Shaping a minibinder for a cyanobacterial plasmid p 4b orf-3-like protein

The target is a plasmid p 4b orf-3-like protein from Cyanobacteriota, possibly a single domain of it, and the binder is a 77-residue minibinder. All structures and outcomes here are computed, and none has been checked by experiment.

Target sequence: MANDRIYQVKLTLTDSEPSIWRRLLVSANTSLEELHRIVQIAMGWQNLSSYHYRIGKQRSDTEPCLLQMPLNEIIRDDLVRFCYVYDLRDGWFHTIEVEMILPADPQGNYPHCVTGELRCPPEGCGGIWGYNELLEILDDPDDPQHLVRWDEVGGDFDPEYFDLGLVNMQLHSG

Starting design: GPDDFYLKVVENDDGSLSLIRVENGEQIGPPLIITDEDKIDFLLDVLRNRDDDDVKDILRSYAPDLPDDFRVIRELR

Computed backbone of the complex, before any changes:
């Protein structure tokens, strides 16, 4: 049935440099609440904080009914981009942009992550600003916080690490 | 006291925000320039409409090297 359209969306962590992003295939019928869970998996986060969407002039923190709306009722000719905000304290802003609309592949498994780049910052590291500072400390053995910060990230942290297979295993299990 | 540690938020002529960390009258590092429209709209709403404790809690991620009791100074249009 043609009503199971697939949206290819690009999820980009705002102000990240180099750019941290994921390309996802999601059903057009995906609600914003379901999309939140997909984003959490794609970014490797544990859904421990609040979130909201900013869509044109509307906000899901003032209009919670938006969370139940499917993407095909949100995406229009004049609105193919919206904002996802996770954790008001760390302030992880994301752009979600619809790149393509595709027919569902009968052999496909959705939601699906097509590709992405770079590791997402750890929750609690202080937003993009705090993450950049963390990376500078980790890269400088003479920094007085070097060892402490390495311990906090578990002793082995690669900012370029992205495991597409693990993301898809988790997305397909859901 | 009014000493010494604050985050100054400046609304620039082009609509972007500059976030400037200050210790003892001296700027710490380069300003953070925010140009994303959704982030600007969010931060301005916070700065204008929330009480000071909420503002500080939300802006903490922009002041990671300031002590927990830093102040927020607003230079908004």
């Amino acid at each position: 049935m043609a009503n199971d359209r697939i949206y290819q969306v690009k999820l980009t962590l705002t102000d990240s440099e180099p750019s941290i992003w994921r390309r996802l295939l999601v059903s057009a019928n995906t609600s914003l609440e379901e999309l939140h869970r997909i984003v959490q998996i794609a970014m490797g986060w544990q859904n421990l904080s609040s979130y909201h969407y900013r869509i044109g002039k509307q906000r899901s923190d003032t209009e919670p009914c938006l969370l139940q709306m499917p993407l095909n009722e949100i995406i229009r000719d004049d609105l193919v981009r919206f904002c996802y905000v996770y954790d008001l304290r760390d302030g992880w802003f994301h752009t979600i942009e619809v790149e393509m609309i595709l027919p569902a592949d009968p052999q496909g498994n959705y939601p699906h992550c097509v590709t992405g780049e770079l590791r997402c910052p750890p929750e609690g590291c202080g937003g993009i600003w705090g993450y950049n500072e963390l990376l500078e400390i980790l890269d400088d053995p003479d920094d007085p916080q070097h060892l402490v910060r390495w311990d906090e990230v578990g002793g082995d942290f690669d900012p370029e690490y992205f495991d597409l297979g693990l993301v898809n295993m988790q997305l397909h299990s859901g | 006291g009014p000493d010494d540690f604050y985050l100054k938020v400046v609304e620039n002529d082009d609509g972007s925000l500059s976030l400037i960390r200050v210790e003892n009258g001296e700027q710490i590092g380069p300003p953070l320039i925010i140009t994303d429209e959704d982030k600007i709209d969010f931060l301005l709403d916070v700065l204008r409409n929330r009480d000071d404790d909420d503002v500080k809690d939300i802006l903490r991620s922009y002041a990671p090297d300031l002590p927990d009791d830093f102040r927020v100074i607003r230079e908004l249009r």

The starting design meets the target mostly through its first helix. There, binder F42 rests against target H52, L88 and F93, while binder D38, K39, D41 and D45 form salt bridges with target R81, D15, R54 and R59, respectively. Binder S61, in the second helix, meets the target loop at R89 and D90, and binder L32, on the third strand, leans on target W129.

Each mutant is compared with the baseline, the best design so far. Substitutions are always in the binder.

Problem: F42H changes the first-helix phenylalanine that rests against target H52, L88 and F93. Is this mutant predicted to bind more tightly than the baseline?

Solution: No, predicted binding is far weaker, and the model cannot place the mutant reliably. Histidine is smaller and more polar than phenylalanine, so it is probably a poor partner for the greasy side chains of L88 and F93.

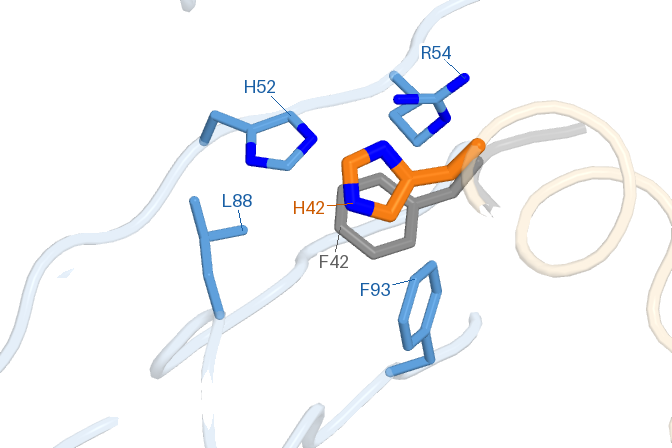
F42H overlaid on the baseline pose near target H52, R54, L88 and F93, with the old side chain gray, the new one orange and target residues blue. In every panel, a dashed line is a polar contact in that particular model; some don't hold up in repeat predictions, and the text doesn't count them.

Problem: R21Y alters a second-strand residue with no consistent target contact, and P64F alters a loop proline that grazes target E133. Is the pair expected to make a tighter or a looser binder?

Solution: Much looser in the prediction, with no dependable pose. Losing proline's rigidity may unsettle the loop, but either substitution could be responsible.

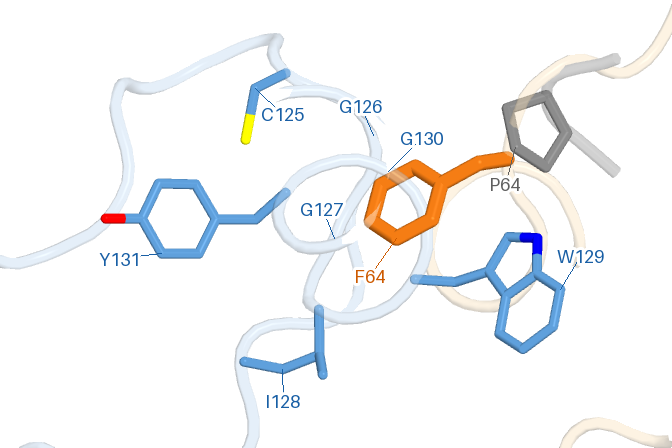
P64F overlaid on the baseline pose beside target residues C125 to Y131.

Problem: Binder K39, in the first helix, pairs with target D15 and lies against F93. Does K39D improve predicted binding?

Solution: No, it makes predicted binding worse and leaves the pose uncertain. Aspartate likely turns an attraction to D15 into a repulsion, and it lacks the long carbon chain that lysine lays on F93.

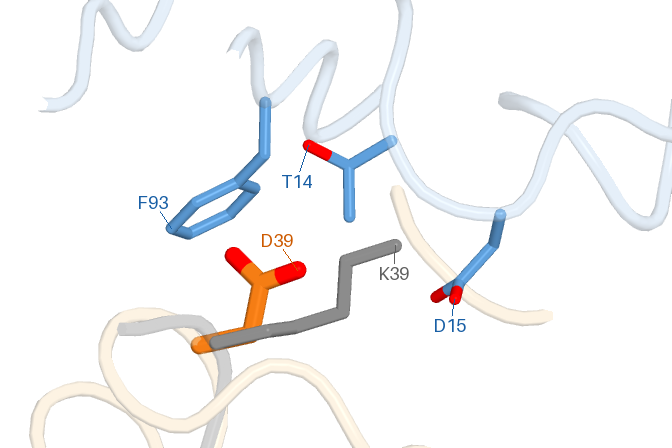
K39D overlaid on the baseline pose near target T14, D15 and F93.

Problem: This mutant combines K39D with L32T, changing both the partner of target D15 and the leucine on target W129. Does it make the modelled association less stable?

Solution: Yes, the modelled complex is much less stable, again without a trustworthy pose. The drop is larger than for K39D alone, which suggests that threonine adds a cost, at least in this combination.

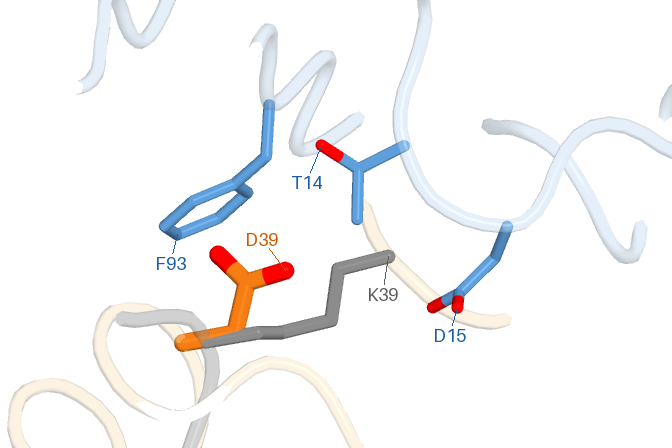
K39D from the double mutant, overlaid on the baseline pose near target T14, D15 and F93.

Problem: L32F puts an aromatic ring in place of the strand leucine that touches target W129. What is the predicted verdict?

Solution: Detrimental to predicted binding. Phenylalanine still touches W129, so the contacts do not explain the loss. Its broad, stiff ring may simply fit the space less well.

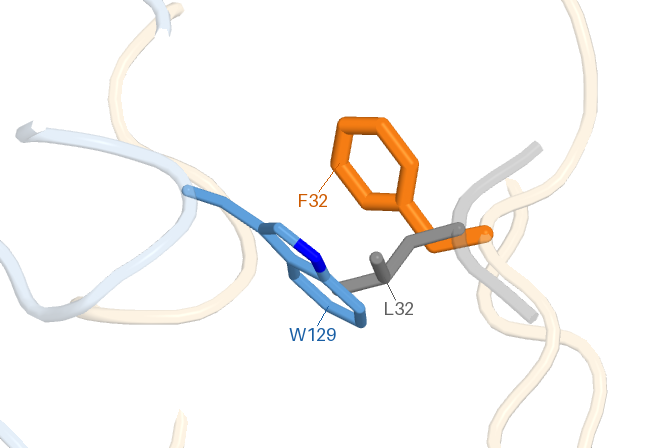
L32F beside target W129.

Problem: Binder D38, early in the first helix, forms a salt bridge with target R81 and touches C83. Is the D38N mutant predicted to bind more tightly?

Solution: Yes, it is predicted to bind more tightly, and D38N joins the baseline. Asparagine gives up the salt bridge and nestles against target R54, C83 and F93, while binder P64 gains contact with target G130. A neutral amide is easier to shield from water than a charged carboxylate, which may let it settle closer to these target strands.

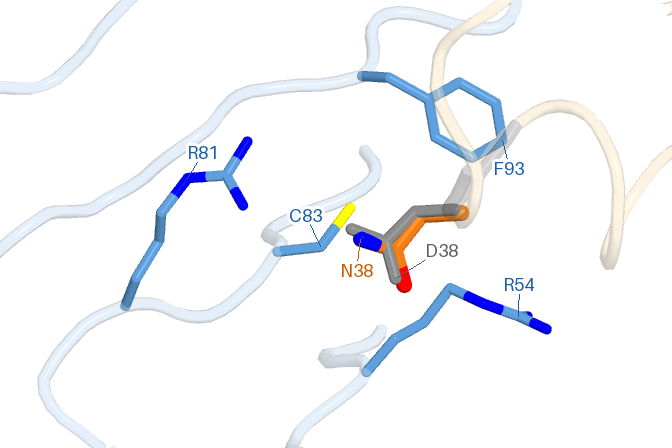
D38N among target R54, R81, C83 and F93.

Problem: Binder D36 sits in the loop just before the first helix, against target T14. Is D36Q expected to be a tighter or a looser binder?

Solution: Far looser by prediction, and the model finds no convincing placement. Aspartate often caps the start of a helix by hydrogen bonding to its backbone. The longer glutamine does this poorly, so the damage may begin within the binder.

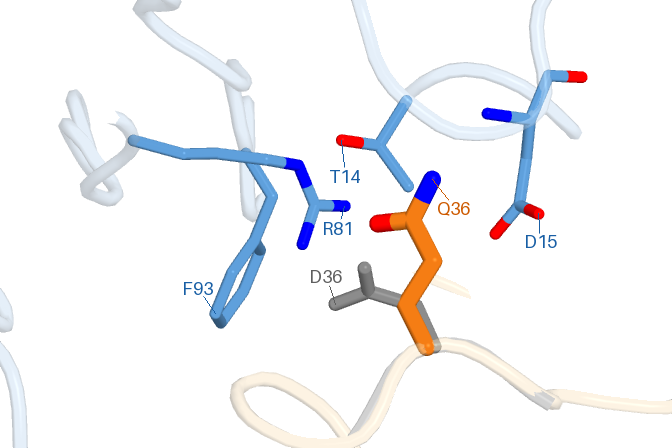
D36Q overlaid on the baseline pose near target T14, D15, R81 and F93.

Problem: L32R replaces the leucine on target W129, and D52E lengthens a second-helix residue with no lasting target contact. Do they improve predicted binding together?

Solution: Yes, predicted binding improves, and both are carried forward. R32 keeps the contact with W129, E52 stays clear of the target, and binder P64 shifts from target E133 to W129. Arginine can lie favorably against a tryptophan ring, and glutamate suits a helix better than aspartate, but this mutant cannot tell us which matters.

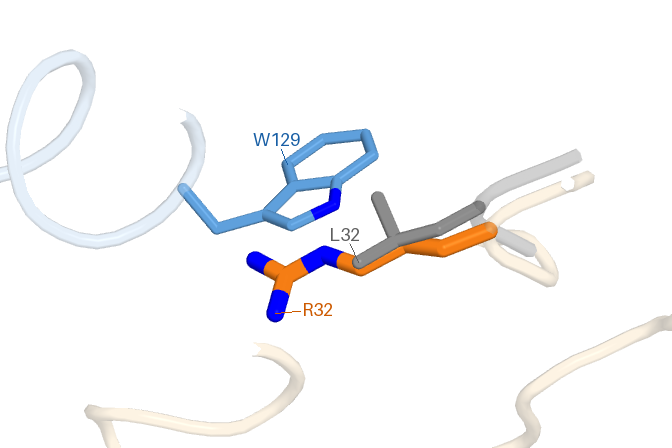
L32R beside target W129.

Problem: R48K exchanges one positive residue for another at a first-helix position that makes no regular target contact. Does it destabilize the modelled complex?

Solution: No, predicted stability is about the same, and R48 stays. Lysine makes no regular contact either, as one might expect of a conservative change away from the interface.

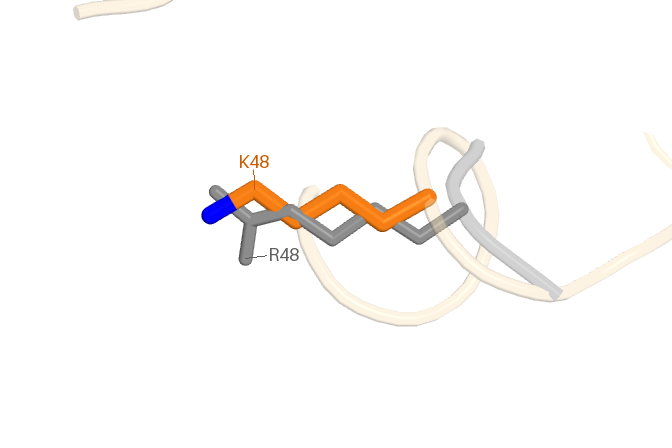
R48K, with no target residue close enough to be drawn.

Problem: D41W replaces the first-helix aspartate that forms a salt bridge with target R54. What is the predicted verdict?

Solution: Strongly detrimental to predicted binding. Tryptophan lies against R54, but the salt bridge is gone. A bulky, uncharged ring is probably a poor substitute for a small acid so near target R54 and R59.

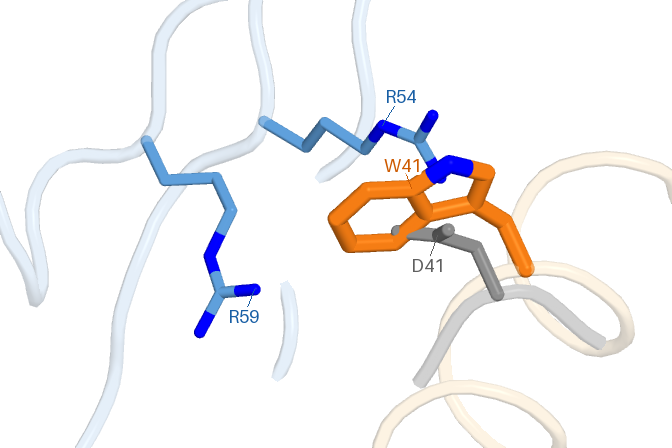
D41W near target R54 and R59.

Problem: F42Y adds a hydroxyl to the ring on target L88 and F93, and R50H changes a loop residue that brushes L88. Is this mutant predicted to bind more tightly?

Solution: No, predicted binding is much weaker. Y42 still meets L88 and F93, while H50 has no consistent target contact. A polar group in that greasy patch may be costly, which would agree with F42H, but R50H could also be to blame.

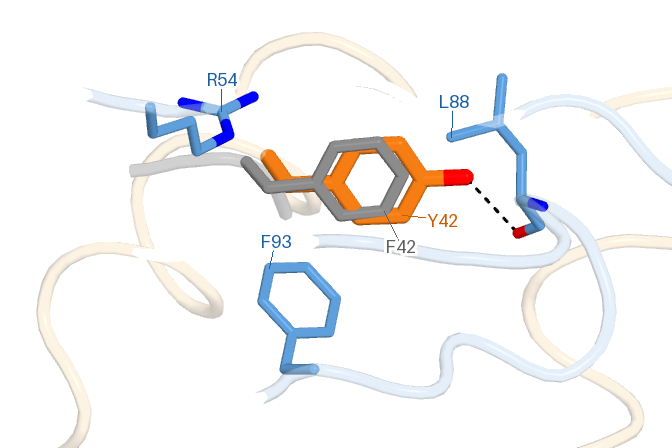
F42Y near target R54, L88 and F93.

Problem: R32S shortens the arginine that now lies on target W129. Is the mutant expected to be a tighter or a looser binder?

Solution: Neither; predicted affinity roughly matches the baseline, which keeps R32. Serine still touches W129. Binder K39 gains a hydrogen bond to the backbone of target T14, and binder D54 and I58 engage target R89, while binder S61 and P64 lose touch with target G126 and G130. These shifts may offset one another. Arginine thus seems dispensable here, so its contact with tryptophan is a doubtful explanation for the earlier gain.

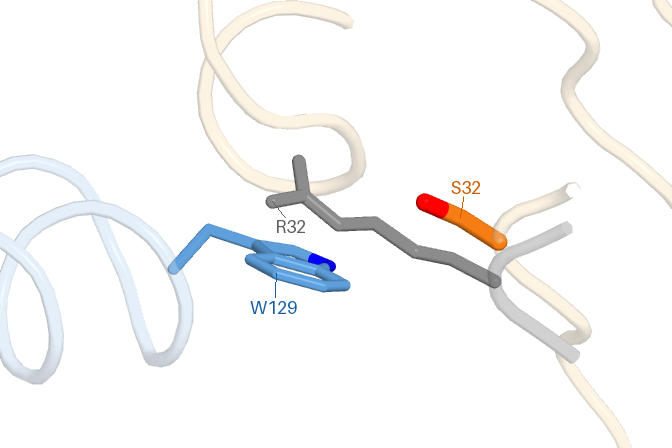
R32S beside target W129.

Problem: D41E lengthens the acidic partner of target R54 by one carbon. Does it improve predicted binding?

Solution: No, it is roughly neutral in the prediction, and D41 is retained. Glutamate only skims R54, so the salt bridge itself appears optional. Taken with D41W, this suggests that the position needs a negative charge, modest size, or both.

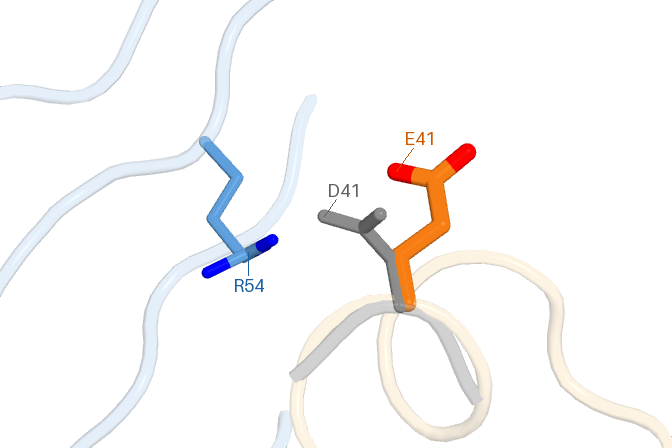
D41E beside target R54.

Problem: R60F places an aromatic ring at a second-helix position that has no persistent target contact. Does it make the modelled association less stable?

Solution: Yes, far less stable in the model. F60 reaches target R89, binder F42 touches target H52, and binder S61 hydrogen bonds to the backbone of target D90. However, binder N38 loses target R54 and F93, binder D41 loses its salt bridge, and binder D65 comes near the like-charged target E133. The new ring probably tilts the binder at the expense of its first helix.

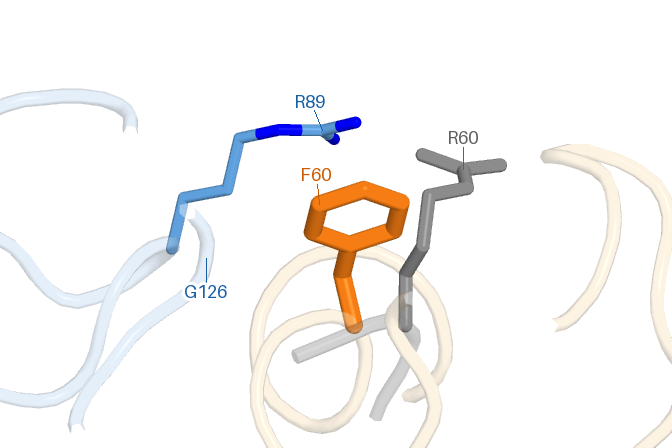
R60F near target R89 and G126.

Problem: Binder S61 hydrogen bonds to the backbone of target R89 and tucks against D90 and G126. What is the predicted verdict on S61E?

Solution: Very detrimental to predicted binding. Glutamate moves over to target G126, G127 and W129 and bonds to the backbone of I128, leaving R89 and D90 behind. Binder P64 regains target E133, but the bridge from binder D41 to target R54 breaks. A longer, negative side chain likely cannot occupy serine's niche beside the acidic D90.

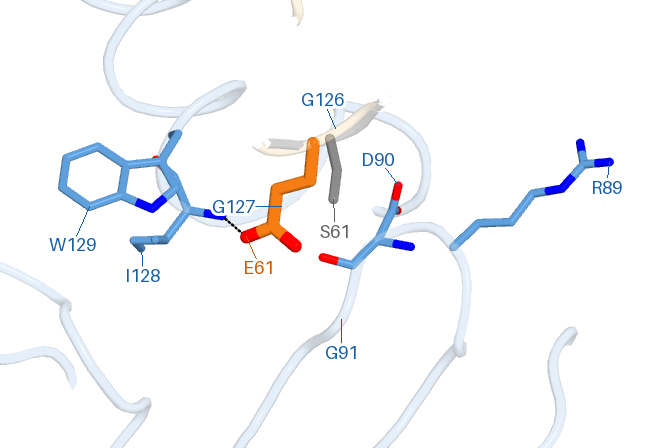
S61E between target R89 to G91 and G126 to W129.

Problem: K39R replaces the lysine that pairs with target D15 and lies against F93. Is this mutant predicted to bind more tightly?

Solution: Yes, predicted binding is tighter, and K39R is kept. Arginine preserves both contacts, adds a hydrogen bond to the backbone of target G91 and reaches W129. Binder P64 also touches target E133 again. Arginine's broad, flat tip probably lets it serve several partners while keeping the positive charge that K39D reversed.

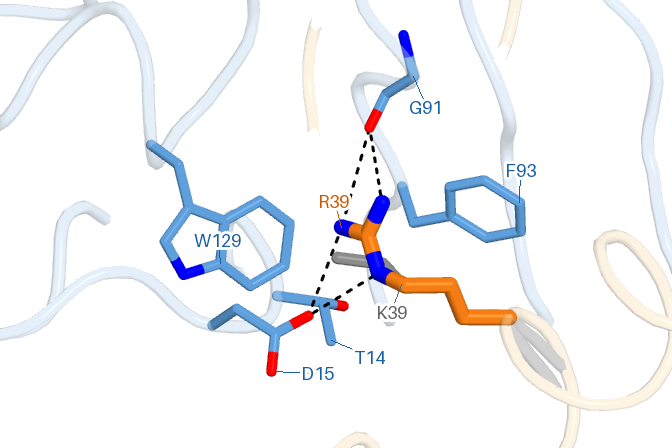
K39R among target T14, D15, G91, F93 and W129.

This last mutant is the best design overall. It carries L32R, D38N, K39R and D52E, has a confidently modelled interface, and is predicted to bind far better than the starting design.

Final design: GPDDFYLKVVENDDGSLSLIRVENGEQIGPPRIITDENRIDFLLDVLRNRDEDDVKDILRSYAPDLPDDFRVIRELR

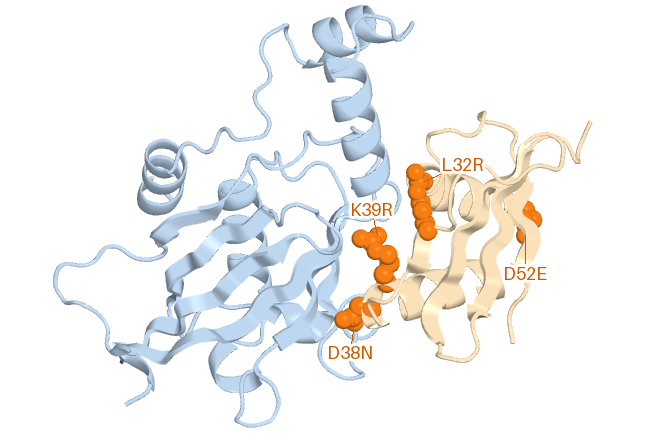
The final complex, with the target pale blue, the binder pale orange and the side chains that differ from the start as orange spheres.

For this target, the predictions favor a first helix built around target F93. That means phenylalanine at binder position 42 against target L88 and F93, neutral asparagine at 38, and arginine at 39 reaching target D15, G91 and W129. They also favor aspartate just before the helix at 36, and either acid at 41 near target R54.

On the other side of the interface, the predictions favor small serine at binder position 61, bonded to the backbone of target R89. Binder R32, I34, Y62 and P64 surround target W129 in the final model, although serine does about as well at 32. The changes predicted to hurt include a negative charge at 39 or 61, histidine at 42, glutamine at 36, and the aromatic rings tried at 32, 41 and 60.